# Tracing side-chain replacements in a minibinder against a Clostridium DUF2442 protein

The target was a DUF2442 domain-containing protein from Clostridium.

Target sequence: MNKDVYDSNVKLNIPVKVIPLENYHLYIEYEDGKTINFDMNSFLNHPLFKPLKEKAFFDLVQINGSSISWPNDIDICADSLYEFIK

Starting binder sequence: SGDKKVKAYMKEARKSKRMIELMKAWADAFDRLNNGDEAAEKEADRISDEMFNLAKSLLAEDIKDMSDEDKERMLFRVVTNLHVVAPLEFKQN

Structure prediction before any mutation:
């Protein structure tokens, strides 16, 4: 990897709010004011995300730095979702 | 946290034509799994393992000074985020 890629040239879209919604959707608001309603249903069969099938556990989502995260080191870089804002 | 590193390493890994092929294969297998094709689970696992091993090879120099635990954690985060992005990018329909 080029040594200057992950330093000065990387910009992250930073989440400022995450709200667990019905039917395993997430409302995510970014610091630039843009929002998404992200559907996690299609990811619940991923081995890392299977615990999220329990709604009470899904509802524990919170912002952790620039990630959205759940207990037990389950996290997603919120920047990875930004490009799919509808 | 190392989120900037994760994004940079995802970008570096995506320069590999093989990684792009694996991401497309992952998106397809994961979609079939979500539509009830139980055989796709083993296929998705094999693709995931190959994505992890390829990422480890592609990023070896960049992560060489990390502890073995930190290497695995970083590679896991990179590959997990590639698993998330791939269906969104390649299998939106």
């Amino acid at each position: 990897m080029n040594k200057d890629v992950y330093d000065s040239n990387v910009k992250l879209n930073i989440p400022v709010k995450v709200i667990p919604l019905e039917n395993y959707h997430l409302y995510i608001e970014y610091e630039d004011g843009k929002t998404i309603n992200f559907d996690m249903n299609s990811f619940l069969n991923h081995p890392l995300f299977k615990p999220l099938k329990e709604k009470a556990f899904f509802d524990l989502v919170q912002i952790n730095g620039s990630s959205i995260s759940w207990p037990n080191d389950i996290d997603i870089c919120a920047d990875s979702l930004y490009e799919f804002i509808k | 946290s190392g989120d900037k590193k994760v994004k940079a390493y995802m970008k570096e890994a995506r320069k590999s034509k093989r990684m792009i092929e694996l991401m497309k294969a992952w998106a397809d297998a994961f979609d079939r799994l979500n539509n009830g094709d139980e055989a796709a689970e083993k296929e998705a696992d094999r693709i995931s393992d190959e994505m992890f091993n390829l990422a480890k090879s592609l990023l070896a120099e960049d992560i060489k000074d990390m502890s073995d635990e930190d290497k695995e954690r970083m590679l896991f985060r990179v590959v997990t985020n590639l698993h998330v992005v791939a269906p969104l990018e390649f299998k939106q329909n």

All structures and binding effects described here were predicted by a model, and none was measured in an experiment.

## Step 1: Position 89

The first replacement was E to K at position 89, in binder helix 4, where the glutamate rested against target F84. It was predicted to be helpful, and the design with K89 became the parent, the basis for further changes.

The lysine lay against the same ring, so contacts alone did not explain the gain. Target E83 was nearby, and removing a negative charge from its neighborhood may have relieved some repulsion.

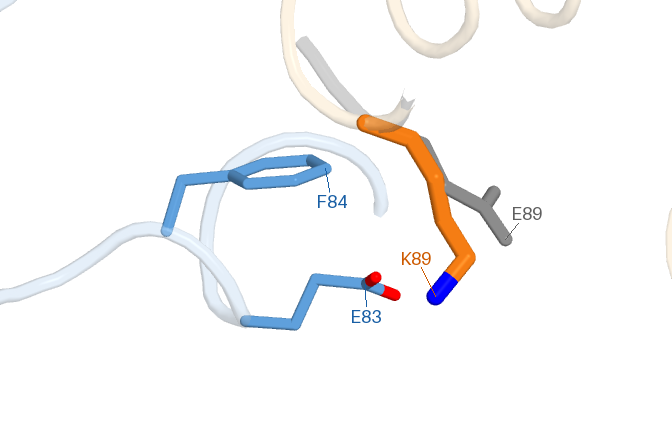
E to K at binder position 89, with the old side chain in gray, the new one in orange, and target E83 and F84 in blue. Throughout, dashed lines are the polar contacts of just the one model drawn; some don't hold up in repeat predictions, and the text doesn't count them.

## Step 2: Position 88

Binder L88, in helix 4, sat among the aromatic rings of target F38, F43 and F84. Changing L to M at position 88 was predicted to be harmful, so the parent kept its leucine.

Methionine still reached target F38 and F84 but lost F43. Both side chains are hydrophobic and similar in size, which suggested that shape mattered: the forked end of leucine may have spanned the rings better than an unbranched chain.

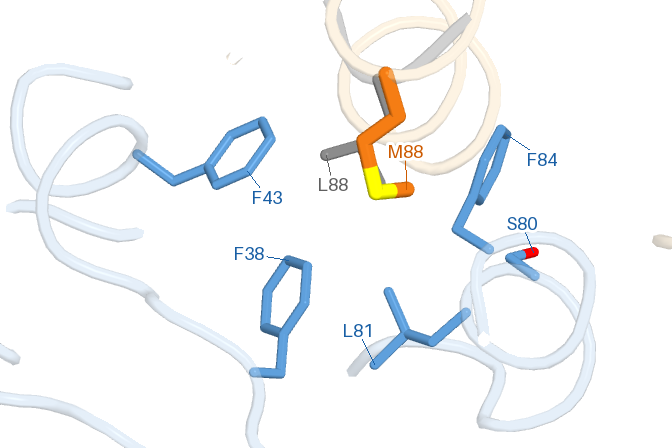
L to M at binder position 88, with target F38, F43, S80, L81 and F84.

## Step 3: Position 84

This step changed V to L at position 84, where the helix 4 valine nestled against target F43 and F49. The replacement was predicted to be very harmful and was discarded.

Leucine kept target F43, gave up F49 and reached I76 and L81. In helix 1, binder D3 gained contact with target C77 but lost a hydrogen bond to the backbone of target S66. The longer side chain probably fitted poorly in a space suited to valine and shifted the way the binder sat.

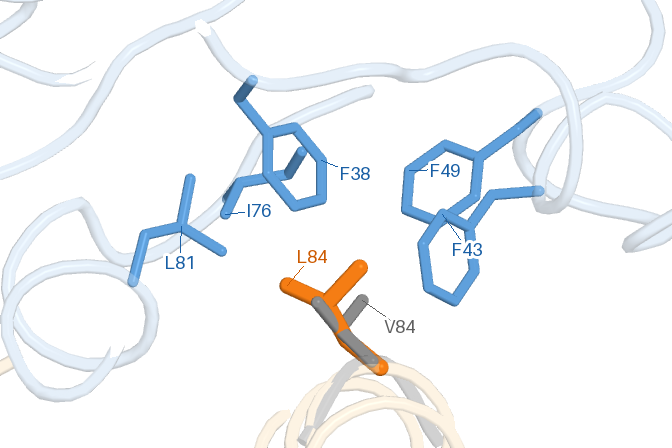
V to L at binder position 84, among target F38, F43, F49, I76 and L81.

## Step 4: Position 20

In helix 2, binder I20 had no lasting contact with the target. Shortening I to V at position 20 was predicted to be harmless, though of no benefit, and the parent stayed as it was. Valine did not engage the target either, which likely explained why the missing carbon made little difference.

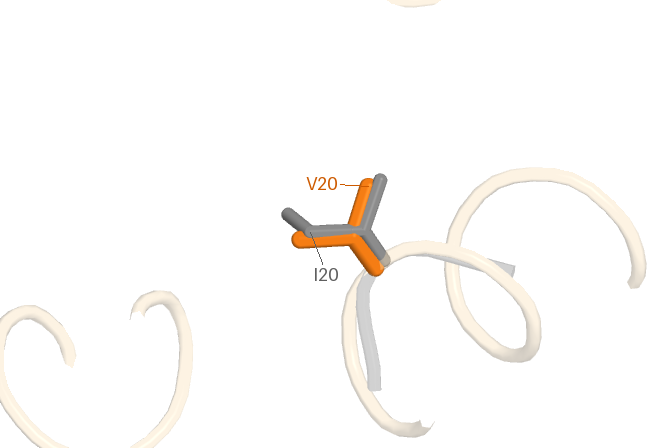
I to V at binder position 20, with no target residue near enough to be drawn.

## Step 5: Position 5

Next came K to L at position 5, a helix 1 site where the lysine made no consistent target contact. The prediction was a harmless change with no advantage, so K5 remained.

Leucine did pick up contacts, with target M1 and Y6. These lay near the start of the target chain, and chain ends are often mobile, so covering them may have been worth little.

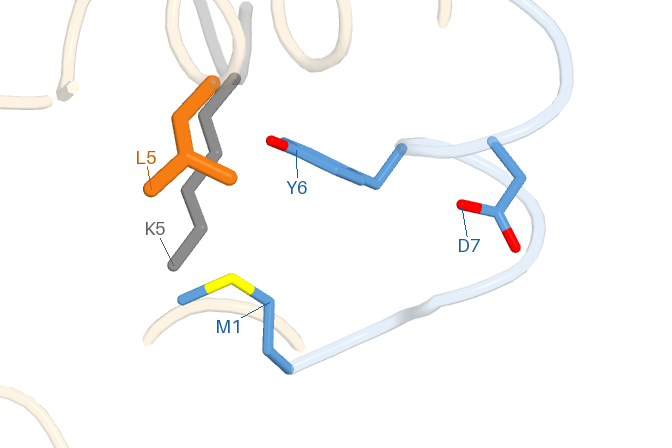
K to L at binder position 5, beside target M1, Y6 and D7.

## Step 6: Position 80

Binder T80, in helix 4, leaned on target L48. Exchanging T for W at position 80 was predicted to be strongly harmful, and the threonine was retained.

Tryptophan touched target L48, F49, L52 and I74 and formed a hydrogen bond to the backbone of D75. Other contacts appeared nearby, including a salt bridge from binder R73 to target D73. However, binder F30 came away from target N45 and H46, and binder E41 lost its salt bridge to target K50. The bulky ring seemed to have gained its local contacts by prying another part of the interface loose.

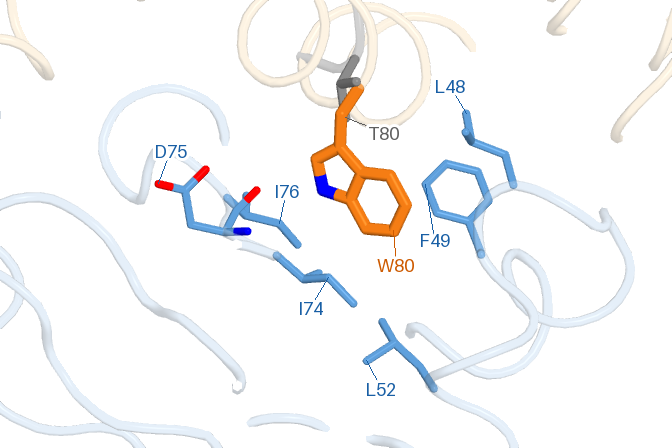
T to W at binder position 80, with target L48, F49, L52, I74, D75 and I76.

## Step 7: Positions 7, 30 and 41

Three replacements came together: K to Y at position 7, F to Y at position 30 and E to D at position 41. In helix 1, binder K7 lay along target V10 and L12, hydrogen-bonded to the backbone of target K11 and formed a salt bridge with target D79. Binder F30, in helix 2, covered target S42, F43, N45 and H46, while binder E41, in helix 3, paired with target K50. The combination was predicted to be very harmful and was dropped.

Binder Y7 kept target V10 and L12, reached C77 and hydrogen-bonded to D79, but the salt bridge and backbone bond were gone. Binder Y30 kept its neighbors and added hydrogen bonds to their backbone, whereas the shorter D41 no longer held target K50. Among the losses elsewhere was the hydrogen bond from binder N81 to target S80. The broken charge pairs were a plausible cause, although no single replacement could be blamed.

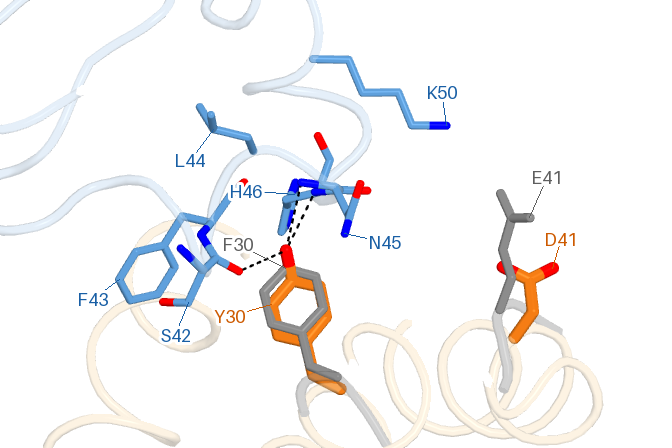
F to Y at binder position 30 and E to D at position 41, with target S42 through H46 and K50.

## Step 8: Position 4

The helix 1 lysine K4 lay across target V10 and L12. A change of K to M at position 4 was predicted to be harmless, leaving the design about level with the parent, and was not adopted.

Methionine touched only target L12. Apparently neither the positive charge at this position nor its contact with target V10 was essential.

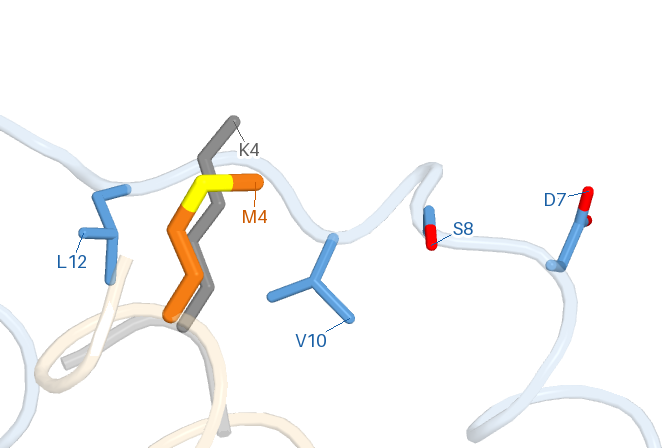
K to M at binder position 4, near target D7, S8, V10 and L12.

## Step 9: Positions 30, 41 and 85

This step combined F to I at position 30, E to K at position 41 and V to I at position 85. In the parent, F30 sat over target S42, F43, N45 and H46, E41 formed the salt bridge to target K50, and V85 in helix 4 touched target F84. Together the replacements were predicted to be severely harmful, and none was kept.

Binder I30 only grazed target S42, and K41, now of the same charge as target K50, had no stable partner. Binder I85 met target S80 as well as F84, and binder T80 gained target F49, but binder L88 lost target F43. Losing both the aromatic cover and the salt bridge probably outweighed the additions, though the effects could not be separated.

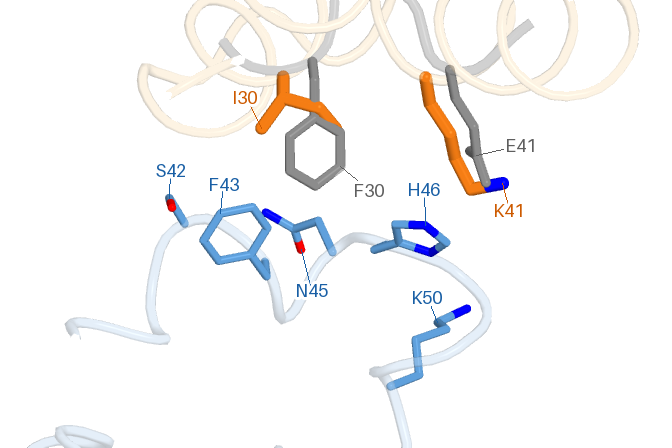
F to I at binder position 30 and E to K at position 41, with target S42, F43, N45, H46 and K50.

## Step 10: Position 11

Binder K11, in helix 1, had no persistent partner on the target. The replacement, K to W at position 11, was predicted to be harmful, and the lysine stayed.

Tryptophan found no partner either, so the contacts left this result unexplained. One possibility was that a large hydrophobic ring was poorly accommodated where a flexible, charged chain had been.

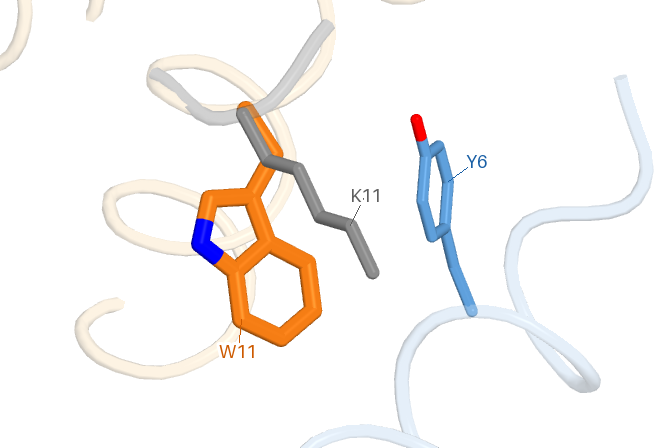
K to W at binder position 11, with target Y6.

## Step 11: Positions 12, 33 and 92

The replacements were E to K at position 12, L to Y at position 33 and Q to L at position 92. Binder L33, in helix 2, just brushed target N45, while E12 in helix 1 and Q92 in helix 4 made no regular contact with the target. This set was predicted to be helpful, and all three passed into the new parent.

Binder Y33 settled against target N45, while K12 and L92 remained unengaged. Binder F30 and N34 stopped packing against target S42. A flat ring can lie well against an asparagine amide, making Y33 a tempting explanation, but the other replacements could have contributed through overall charge or helix stability.

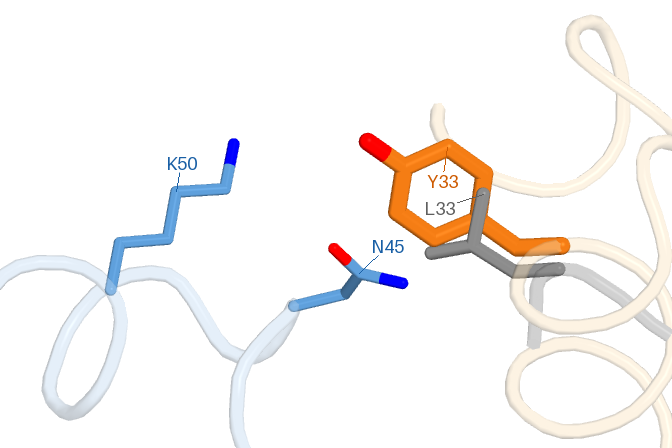
L to Y at binder position 33, beside target N45 and K50.

## Step 12: Positions 4, 7 and 88

This step joined K to R at position 4, K to L at position 7 and L to V at position 88. Both binder lysines rested on target V10 and L12, and K7 also held target D79 and the backbone of target K11. Binder L88 contacted target F38, F43 and F84. The prediction for the trio was harmful, leaving the parent unchanged.

Binder R4 kept only target L12. Binder L7 preserved the packing but could form neither the salt bridge nor the hydrogen bond. The shorter V88 touched target E83 and F84 but lost F38 and F43, and binder V85 and K89 slipped off target F84. Since position 4 had given up target V10 harmlessly in step 8, positions 7 and 88 were the likelier sources of harm.

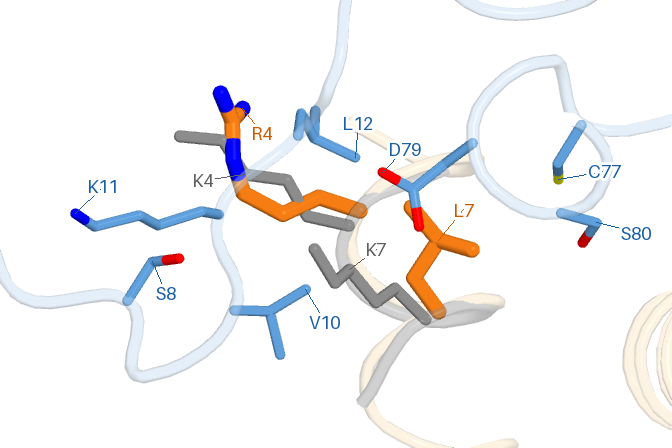
K to L at binder position 7 and K to R at position 4, with target residues including V10, K11, L12 and D79.

## Step 13: Position 87

Binder P87 sat within helix 4, against target F43. Changing P to Y at position 87 was predicted to be helpful, and the tyrosine was carried forward.

It kept target F43 and extended to S42. Binder V6 and N81 both gained packing against target C77, while binder V84 lost touch with target I76. The ring may have covered this surface more fully, and removing proline, which cannot donate a backbone hydrogen bond, may also have steadied the helix.

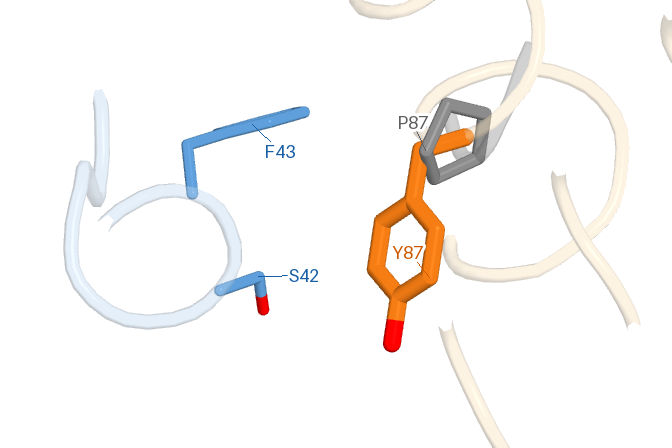
P to Y at binder position 87, with target S42 and F43.

## Step 14: Position 15

In helix 1, binder K15 made no sustained target contact. Swapping K to L at position 15 was predicted to be harmless but brought no improvement, so it was set aside.

Leucine likewise stayed free of the target, suggesting that this site contributed little to the interface. A new contact between binder V85 and target S80 made no evident difference.

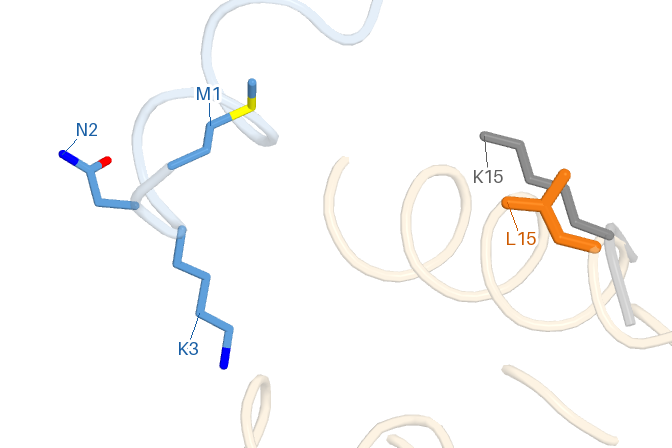
K to L at binder position 15, near target M1, N2 and K3.

## Step 15: Position 89

The binder lysine introduced in step 1 still rested on target F84. Replacing it, K to L at position 89, was predicted to be harmless, with no clear gain, and the parent kept K89.

Leucine lay against the same ring, while binder V6 and N81 lost their packing on target C77. That a neutral residue did about as well as lysine suggested that the earlier benefit came more from removing glutamate than from adding a positive charge.

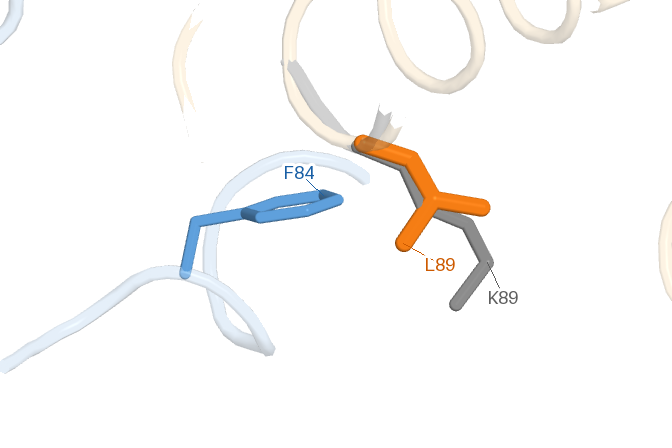
K to L at binder position 89, against target F84.

## Step 16: Position 76

Binder F76, in helix 4, touched target L48. Removing its side chain, F to G at position 76, was predicted to be harmless, and with nothing gained the parent retained F76.

Glycine made no lasting target contact. The ring was evidently dispensable in the model, perhaps because binder T80 also covered target L48.

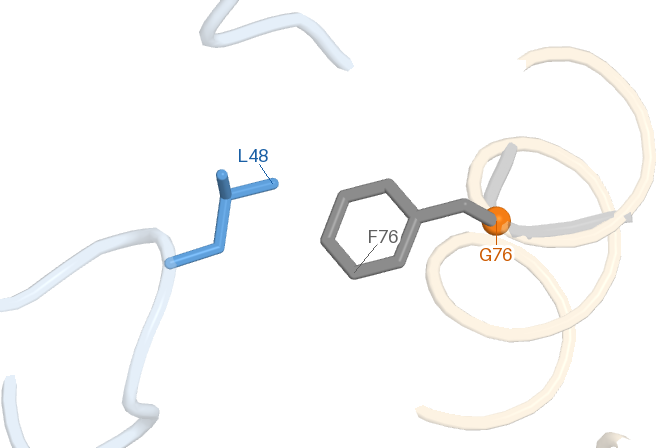
F to G at binder position 76, with target L48.

## The final design and what the target wanted

The best design was the parent formed in step 13, carrying K12, Y33, Y87, K89 and L92. It was predicted to be far better than the starting binder, and its interface was modelled with confidence.

Final binder sequence: SGDKKVKAYMKKARKSKRMIELMKAWADAFDRYNNGDEAAEKEADRISDEMFNLAKSLLAEDIKDMSDEDKERMLFRVVTNLHVVAYLKFKLN

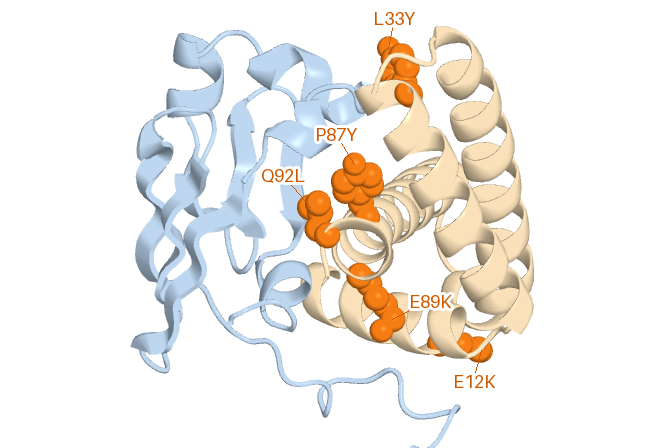
The final complex, with the target in pale blue, the binder in pale orange and the side chains that differ from the start as orange spheres.

The predictions favored closely fitting side chains along binder helix 4: a small residue such as threonine at 80, valine at 84 against target F43 and F49, and leucine at 88 among target F38, F43 and F84. They preferred tyrosine to proline at 87, and at 89 they preferred lysine to glutamate, with leucine serving about equally well.

Around that core, the favored designs kept binder K7 paired with target D79, binder E41 paired with target K50, and aromatic rings at binder positions 30 and 33 near target N45. These preferences were less certain because they came from combined replacements. Binder positions 4, 5, 15, 20 and 76 each tolerated a single replacement without benefit.

The predictions argued against tryptophan at binder positions 11 and 80, a longer side chain at 84, replacements at 88 that let go of target F43, and combinations that broke the salt bridges at 7 or 41. They favored preserving the fit of the whole interface over adding contacts at one spot.